User: The target is a HepT-like ribonuclease domain-containing protein from the Terrabacteria group, possibly just one domain of it: MSRRSQESYLWDIADSCRAILEFTQGRSFSDYKEDRMLRRAVERELSIVGEAVSQAARRFPEMEQYIGDVRQIVGFRNRIIHAYADVDPAIIWGIVRNEVPPLLEMAEALLGERP

The binder is a nanobody that starts as: QVQLVESGGGLVQAGGSLRLSCAASGITSGIEFTGWYRQAPGKERELVAGIFYLEDEIYYADSVKGRFTISRDNAKNTVYLQMNSLKPEDTAVYYCAAEVFSGGYKEYWGQGTQVTVSS

Co-folded model of the target and the binder:
């Protein structure tokens, strides 16, 4: 069975970050809070991002210097995964607005997709 | 570290007004969201108003829209909740919370201030 490459993890990170930004484009926090389908979609994509970051850091320890503090990103994913009932939508929205864009920029830069 | 101190709570008659203050101290430059939450005895804590700092996006719960106004004074690192037309149903402990995303996710809570609205 083939091992996943570093680029394969970066692709997953970029793909899911793009999806989150697409899903939330033109939406307000009130829109996000009131739309259960949107919340579940964003939570699912963030879970994918966190898992990809966690696995990439485990498999390629040198990646920590590029994706920041792995503990922060893993803690972020763990919060989403373990808070099955009422994850405060303000937490997720804050992450989407403040953390997702820089993470996408980093992943694109490492993949050579920078504009 | 961030420390949050609420003030301005108290007893007020229905129809009255109160202004809550949430003063932040410590390393506050990384705060990206401040919200006012309330919790009545036996109820779950709920977000009633919040400010996301990136674009000054303001949120109000439906139960307080038109009656409550959130604002911030960046010079004093303080967020206010002006509560007008108060109802007995607004009786709760009000907490402010701040979210910091710099270097990861961190959440800070004040100790709460009691608001009691008598009929």
């Amino acid at each position: 069975m083939s091992r996943r490459s570093q680029e394969s993890y970066l692709w997953d990170i970029a793909d899911s970050c793009r999806a989150i930004l697409e899903f939330t484009q033109g939406r307000s926090f009130s829109d996000y809070k009131e739309d259960r389908m949107l919340r579940r979609a964003v939570e699912r994509e963030l879970s994918i991002v966190g898992e990809a970051v966690s696995q990439a850091a485990r498999r390629f320890p040198e990646m920590e210097q590029y994706i920041g503090d792995v503990r922060q990103i893993v803690g972020f994913r763990n919060r989403i995964i373990h808070a099955y009932a009422d994850v405060d939508p303000a937490i997720i929205w804050g992450i989407v607005r403040n953390e997702v864009p820089p993470l996408l920029e980093m992943a694109e830069a490492l993949l050579g997709e920078r504009p | 570290q961030v420390q949050l101190v609420e003030s301005g709570g108290g007893l007020v008659q229905a129809g009255g007004s109160l202004r809550l203050s949430c003063a932040a101290s410590g390393i506050t430059s990384g705060i990206e969201f401040t919200g006012w939450y309330r919790q009545a005895p036996g109820k779950e804590r709920e977000l009633v108003a919040g400010i996301f700092y990136l674009e000054d996006e303001i949120y109000y719960a439906d139960s307080v829209k038109g009656r409550f106004t959130i604002s911030r004074d960046n010079a004093k690192n303080t967020v206010y909740l002006q509560m007008n037309s108060l109802k007995p149903e607004d009786t709760a402990v009000y907490y402010c919370a701040a979210e910091v995303f710099s270097g990861g996710y961190k959440e800070y809570w004040g100790q709460g201030t009691q608001v009691t609205v008598s009929s």

Where do they meet?

Advisor: At a mostly helical site. The target offers a hydrophobic surface around Phe29, Ala90, Ile91, Trp93, Gly94 and Ile95, along with charged Lys33, Arg79, Asp88 and Arg97. The nanobody covers it with its CDR loops and framework residues Tyr37 and Leu47. Numbering runs sequentially along each chain, with no antibody scheme. Every structure and outcome here is computed, and none rests on a binding measurement.

User: The nanobody's Phe52, in CDR2, rests against the target's Phe29, Ala90, Trp93 and Gly94. Tell me whether Phe52 to Leu affects binding.

Advisor: It seems to: predicted binding weakens sharply, and the starting design remains the current lead. The mutant has no reliable placement on the target. Leucine is hydrophobic too, but may lack the broad, flat face this patch needs.

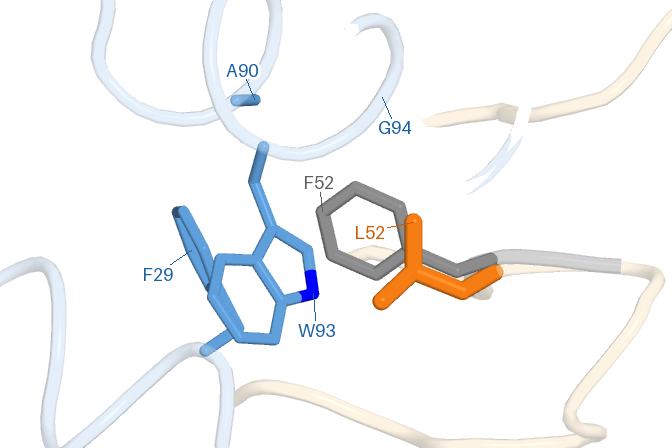
Phe52 to Leu, overlaid on the earlier pose, with the old side chain gray, the new one orange, and target Phe29, Ala90, Trp93 and Gly94 blue. These views use one predicted model apiece and draw its polar contacts as dashes; the text follows the consensus of the predictions, so the two can differ.

User: Glu107, in CDR3, forms a salt bridge with the target's Arg79 and lies near its Asp88. What verdict would you give Glu107 to Gln?

Advisor: Favourable; predicted binding goes up, and this mutant becomes the current lead. Glutamine gives up the salt bridge and lies against target Ile91. Relieving the repulsion from Asp88 probably outweighs the lost attraction.

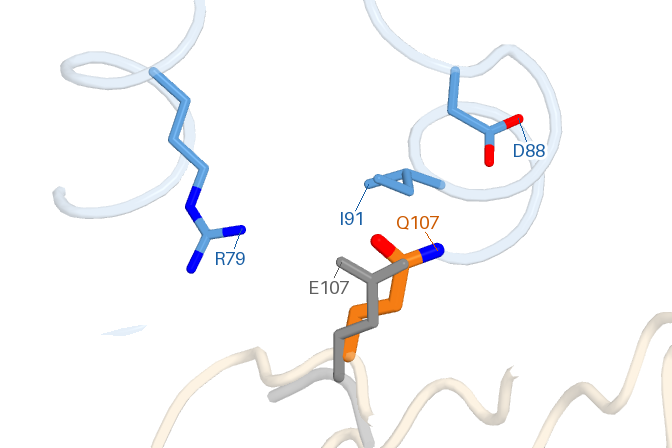
Glu107 to Gln, with target Arg79, Asp88 and Ile91.

User: Phe101, also in CDR3, touches the target's Gly94, Ile95, Asn98 and Glu99. What's the likely effect of Phe101 to Leu?

Advisor: Likely no real change in binding, so the current lead stays. Leucine keeps only the contact with Asn98, which suggests the ring adds little overall despite touching so much.

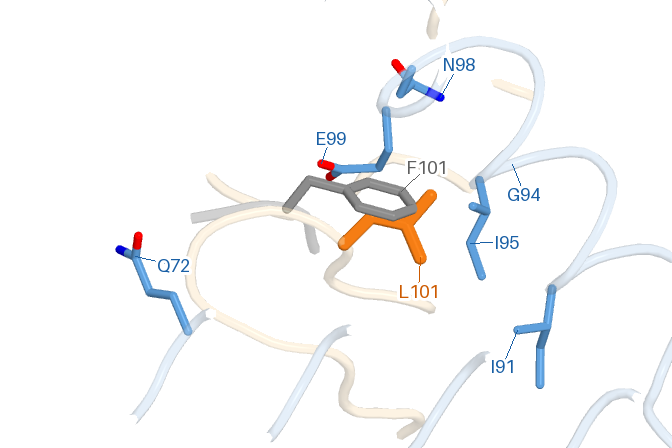
Phe101 to Leu, with target Gly94, Ile95, Asn98, Glu99 and neighbours.

User: Tyr105, in CDR3, sits against the target's Arg79 and Ile91. Is Tyr105 to Trp harmful or helpful?

Advisor: Helpful, by the predictions, and it joins Gln107 in the current lead. Tryptophan keeps those partners and also reaches target Phe76 and Ile95. Its larger ring system probably buries more hydrophobic surface.

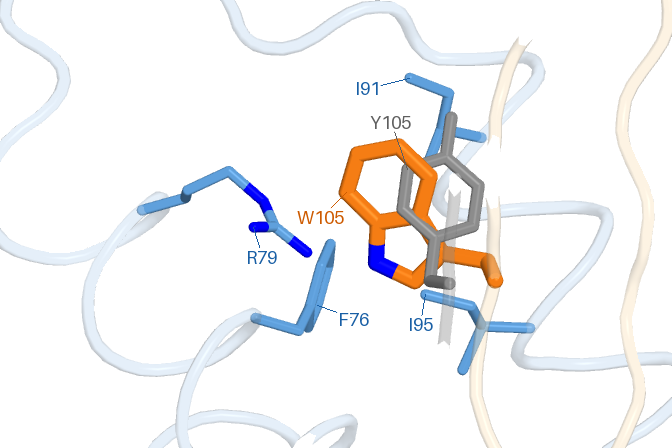
Tyr105 to Trp, with target Phe76, Arg79, Ile91 and Ile95.

User: Phe33, in CDR1, touches the target's Ala90. Does Phe33 to Ile strengthen binding?

Advisor: No, predicted binding gets much weaker, and the mutation is dropped. The complex no longer has a dependable arrangement. So small a contact hardly explains that; perhaps the ring also supports the nanobody's neighbouring loops.

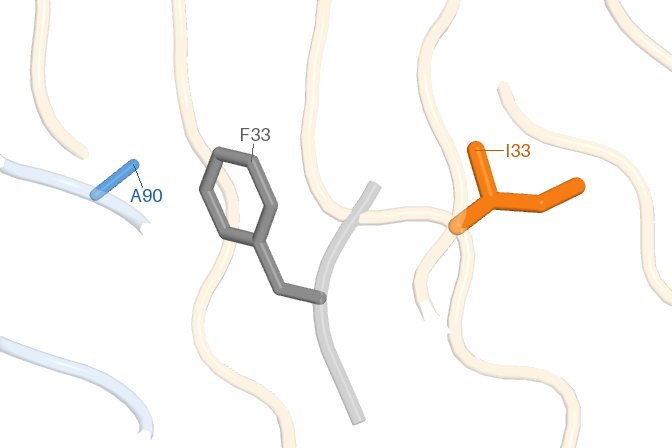
Phe33 to Ile, overlaid on the earlier pose, with target Ala90.

User: Glu57, in CDR2, hydrogen-bonds to the target's Trp93 and to the backbone of its Phe29. Tell me whether Glu57 to Asp affects binding.

Advisor: It seems to: modelled binding weakens, so Glu57 stays. Aspartate holds the Phe29 backbone but loses Trp93. It has the same charge and is one carbon shorter, so reach appears to matter.

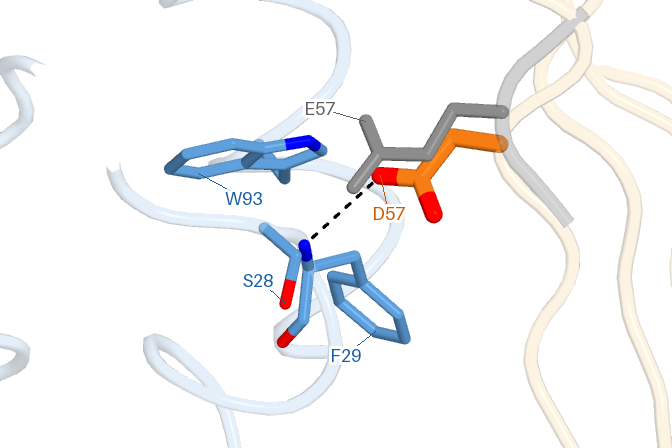
Glu57 to Asp, with target Ser28, Phe29 and Trp93.

User: In the current lead, Phe52 contacts the target's Phe29, Ala90 and Trp93. What verdict would you give Phe52 to Tyr?

Advisor: Strongly unfavourable; predicted binding falls far, and the mutant is set aside. Its position on the target is uncertain. Tyrosine only adds a hydroxyl, which may find neither room nor a hydrogen-bond partner in this hydrophobic spot.

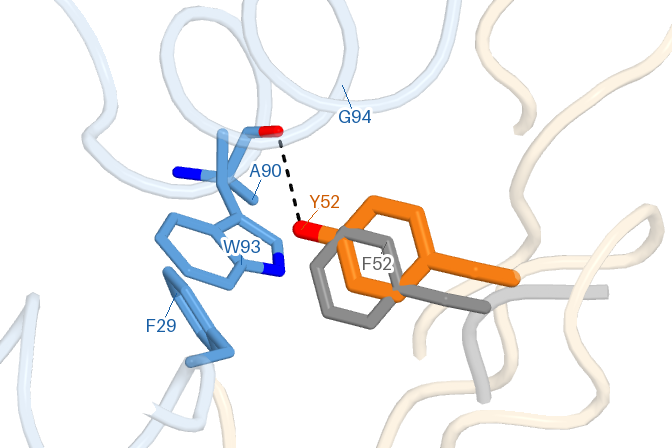
Phe52 to Tyr, with target Phe29, Ala90, Trp93 and Gly94.

User: The nanobody's own Glu99, in CDR3, touches the target's Ile91 and sits close to its Asp88. What's the likely effect of Glu99 to Ile?

Advisor: Likely a gain in binding, and the current lead now carries Ile99, Trp105 and Gln107. Isoleucine nestles against target Ala90 and Ile91, while the nanobody's Gln107 loses touch with Ile91. The benefit plausibly comes from removing another negative charge near Asp88 and matching the nonpolar surface beside it.

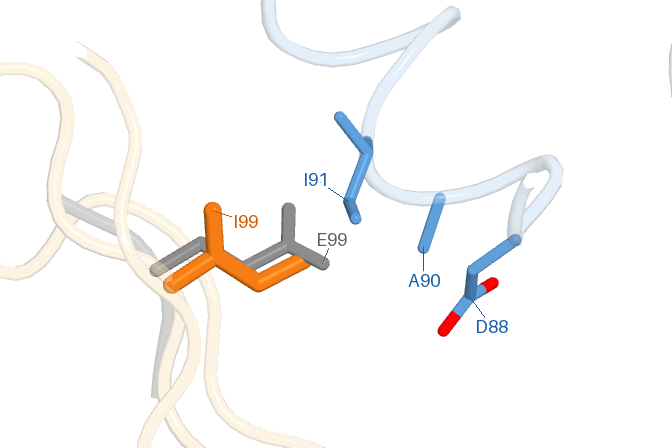
Nanobody Glu99 to Ile, with target Asp88, Ala90 and Ile91.

User: Phe52 still lies against the target's Phe29, Ala90 and Trp93. Is Phe52 to Ser harmful or helpful?

Advisor: Very harmful, the predictions suggest, and it isn't kept. No trustworthy binding mode emerges. Small, polar serine would presumably leave that hydrophobic patch uncovered.

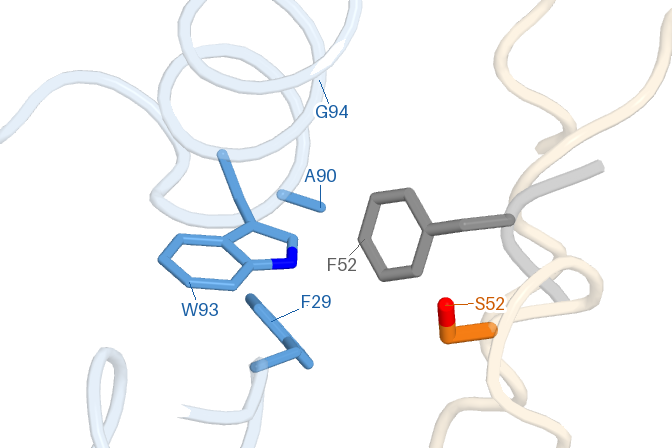
Phe52 to Ser, with target Phe29, Ala90, Trp93 and Gly94.

User: With those same contacts at Phe52, and the CDR3 mutations now in place, does Phe52 to Leu strengthen binding?

Advisor: No, computed binding again gets far weaker, and the current lead is unchanged. The mutant still has no convincing placement, so the gains in CDR3 apparently cannot make up for the missing ring.

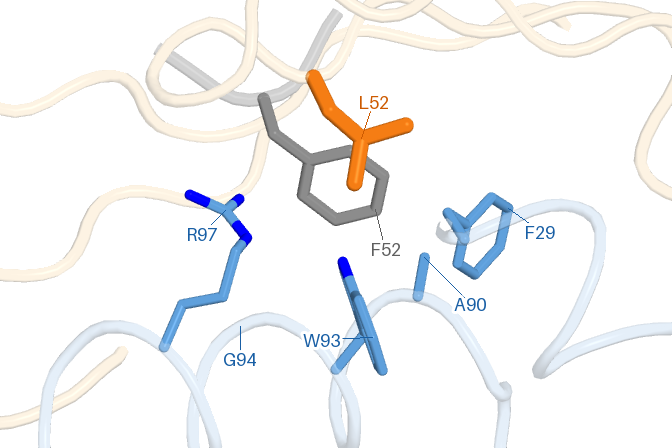
Phe52 to Leu, with target Phe29, Ala90, Trp93, Gly94 and Arg97.

User: Tyr59, in CDR2, lies along the target's Phe29, Ser30 and Lys33. Tell me whether Tyr59 to Asp affects binding.

Advisor: It seems to: predicted binding weakens greatly, so Tyr59 stays. Aspartate still touches Phe29 and Ser30, and even forms a salt bridge with Lys33. That ion pair is probably poor compensation for the surface an aromatic ring covers.

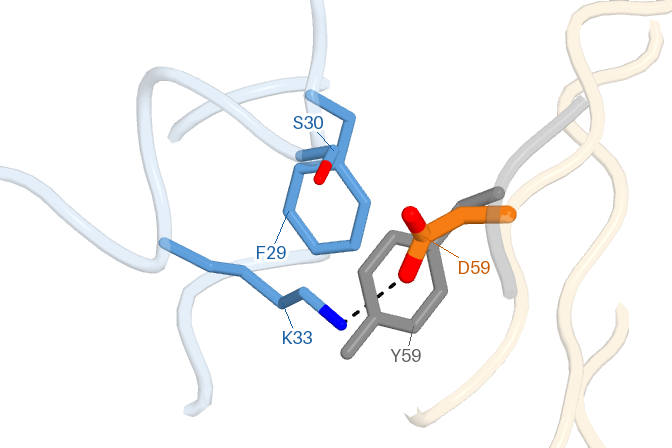
Tyr59 to Asp, with target Phe29, Ser30 and Lys33.

User: Starting again from Tyr59 against Phe29, Ser30 and Lys33, what verdict would you give Tyr59 to Ser?

Advisor: Very unfavourable; modelled binding drops steeply, and the mutation is discarded. Serine touches Phe29 and hydrogen-bonds to Ser30 but loses Lys33, while the nanobody's Gln107 regains target Ile91. Again, a new polar bond seems unable to replace the ring.

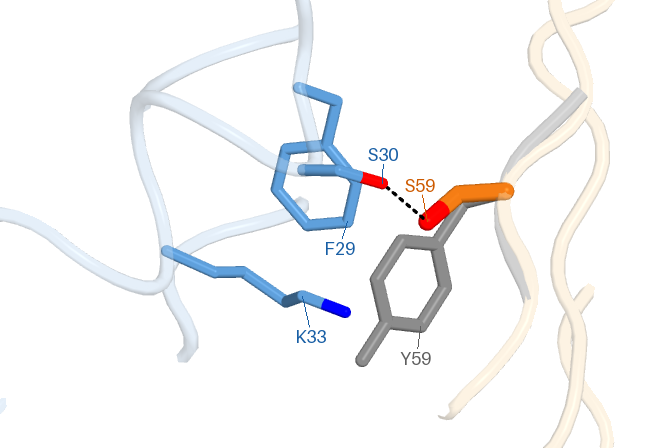
Tyr59 to Ser, with target Phe29, Ser30 and Lys33.

User: What's the likely effect of Phe52 to Tyr now that Ile99 is present? The phenylalanine still meets target Phe29, Ala90 and Trp93.

Advisor: Likely a large loss in binding, as before, so the current lead stands. The complex is again too uncertain to read contacts from. Being aromatic appears insufficient here; the fit may be too snug for a hydroxyl.

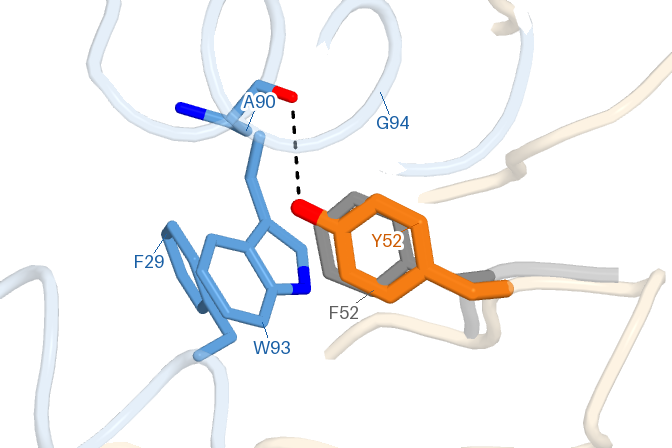
Phe52 to Tyr, with target Phe29, Ala90, Trp93 and Gly94.

User: Back at Tyr59, beside the target's Phe29, Ser30 and Lys33, is Tyr59 to Phe harmful or helpful?

Advisor: Neither, apparently: predicted binding is about level, and tyrosine is retained. Phenylalanine touches the same residues. Taken with the aspartate and serine mutants, this suggests the ring does the work and the hydroxyl is optional.

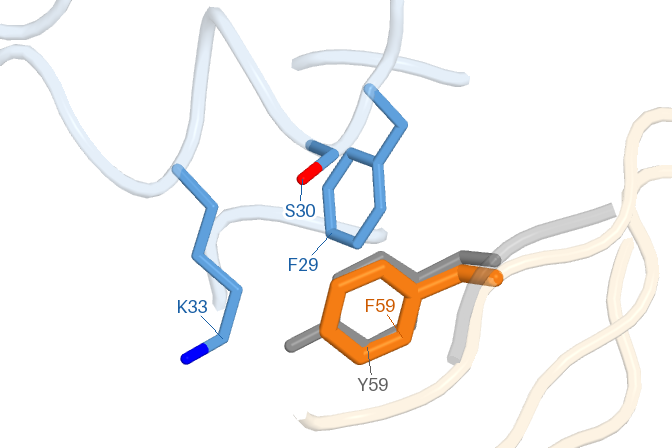
Tyr59 to Phe, with target Phe29, Ser30 and Lys33.

User: Glu55, in CDR2, makes a salt bridge with the target's Arg97. Does Glu55 to Asp strengthen binding?

Advisor: No, predicted binding stays about the same, and the current lead keeps Glu55. Aspartate preserves the salt bridge. Arginine is long and flexible, so it can probably meet either acid.

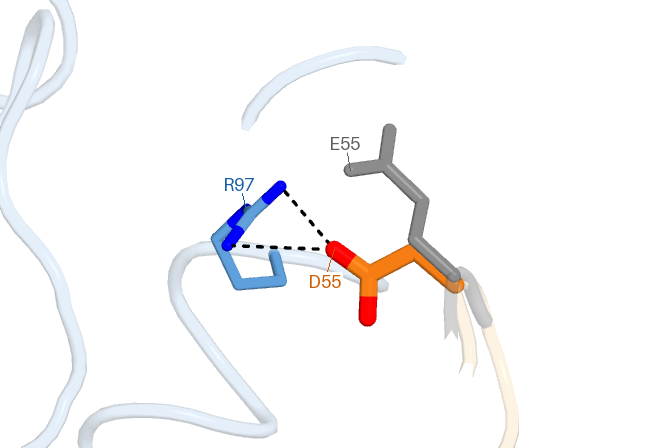
Glu55 to Asp, with target Arg97.

User: Given that salt bridge to Arg97, tell me whether Glu55 to Leu affects binding.

Advisor: It seems to: computed binding weakens, and leucine isn't adopted. It leans on Arg97 without pairing with its charge, and the nanobody's Leu54 loses its own contact with that arginine. Negative charge looks like the useful feature at position 55.

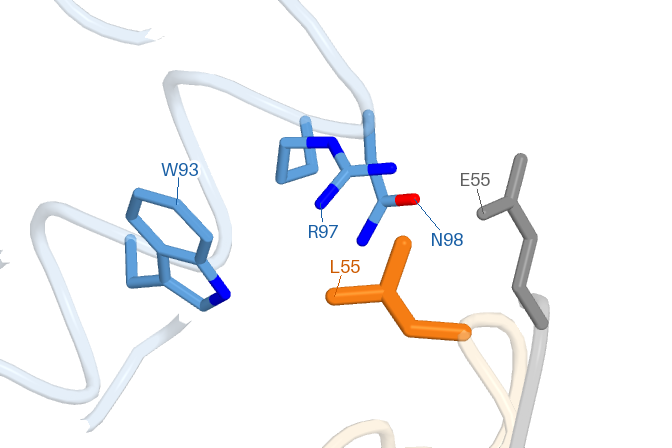
Glu55 to Leu, with target Trp93, Arg97 and Asn98.

User: Glu57 still hydrogen-bonds to the target's Trp93 and Phe29 backbone. What verdict would you give Glu57 to Thr?

Advisor: Unfavourable; predicted binding goes down, and the current lead holds. Threonine makes no lasting contact with the target. Elsewhere, the nanobody's Trp105 picks up target Gln72 and its Gln107 picks up Ile91, but these don't seem to compensate. Like aspartate, threonine is probably too short to bridge Phe29 and Trp93.

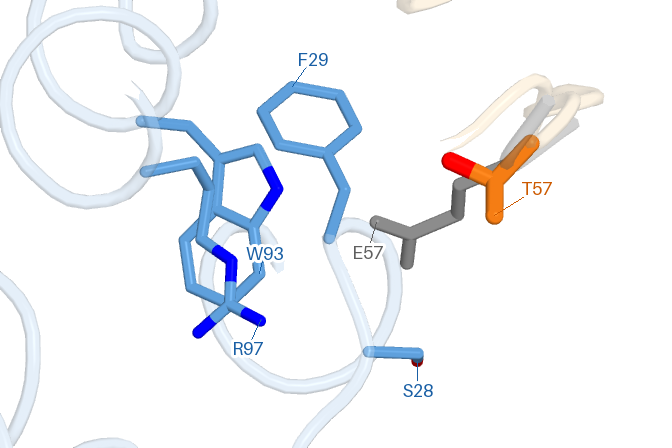
Glu57 to Thr, with target Ser28, Phe29, Trp93 and Arg97.

User: Phe101 now rests on the target's Ile91, Gly94 and Ile95. What's the likely effect of Phe101 to Ala?

Advisor: Likely a gain in binding, and this mutant becomes the current lead. Alanine only grazes target Gln72. However, the nanobody's Trp105 leaves Ile91, settles against the target's Asn98 and Glu99, and hydrogen-bonds to that glutamate. Removing bulk may free space for the tryptophan. The earlier, neutral leucine mutant also suggests the ring is dispensable, though that design still had Tyr105.

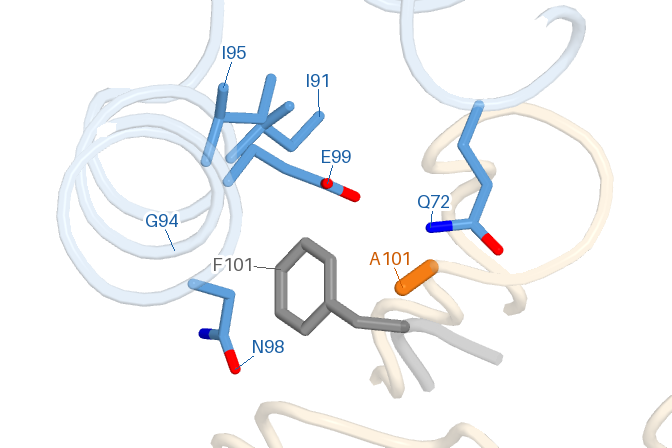
Phe101 to Ala, with target Gln72, Ile91, Gly94, Ile95, Asn98 and Glu99.

User: In this design Phe52 touches the target's Phe29, Ala90, Trp93 and Gly94. Is Phe52 to Gly harmful or helpful?

Advisor: Severely harmful, according to the predictions, so Phe52 stays. Glycine has no consistent contact with the target. The nanobody's Phe33 now reaches target Phe29, and its Leu54 loses Arg97. Deleting the side chain probably leaves a gap that the neighbours cannot fill.

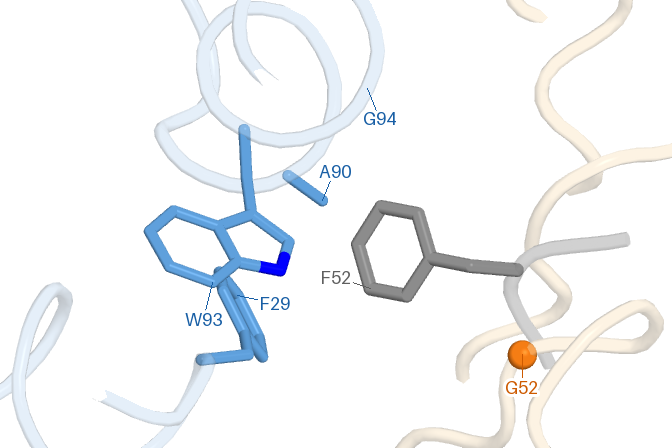
Phe52 to Gly, with target Phe29, Ala90, Trp93 and Gly94.

User: Which design comes out best overall?

Advisor: The one combining Glu107 to Gln, Tyr105 to Trp, Glu99 to Ile and Phe101 to Ala, all in CDR3. It is predicted to bind far better than the start, with a confidently modelled interface. Its sequence is: QVQLVESGGGLVQAGGSLRLSCAASGITSGIEFTGWYRQAPGKERELVAGIFYLEDEIYYADSVKGRFTISRDNAKNTVYLQMNSLKPEDTAVYYCAAIVASGGWKQYWGQGTQVTVSS

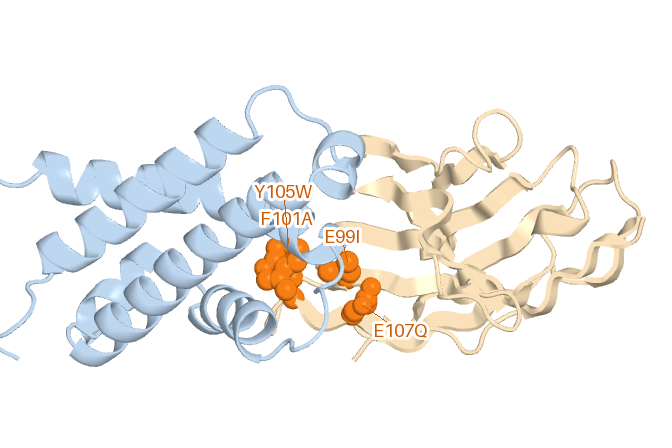
The whole final complex, with the target pale blue, the nanobody pale orange, and side chains that differ from the start as orange spheres.

User: So what does this target want from a binder?

Advisor: The predictions favour an aromatic core. Binder position 52 needs phenylalanine against the target's Phe29, Ala90, Trp93 and Gly94, with leucine, tyrosine, serine and glycine all faring far worse. Position 59 takes tyrosine or phenylalanine along target Phe29, Ser30 and Lys33. The binder's Phe33 is also worth keeping, though isoleucine is the only comparison.

They favour acids where a suitable partner is within reach: glutamate at 57 for the target's Trp93 and Phe29 backbone, and either acid at 55 for its Arg97.

Near the target's Asp88, they favour uncharged side chains. Isoleucine at 99 covers target Ala90 and Ile91, and glutamine at 107 ends up hydrogen-bonded to Asp88, as is framework Tyr37. Tryptophan at 105, with a small residue at 101, spreads over the target's Phe76, Gly94, Ile95, Asn98 and Glu99, and makes a backbone hydrogen bond with its Arg79.

By these predictions, the things to avoid are negative charge beside Asp88, a shorter side chain at 57, losing the acid at 55, and trading the core rings for smaller residues, even when that adds a salt bridge or hydrogen bond.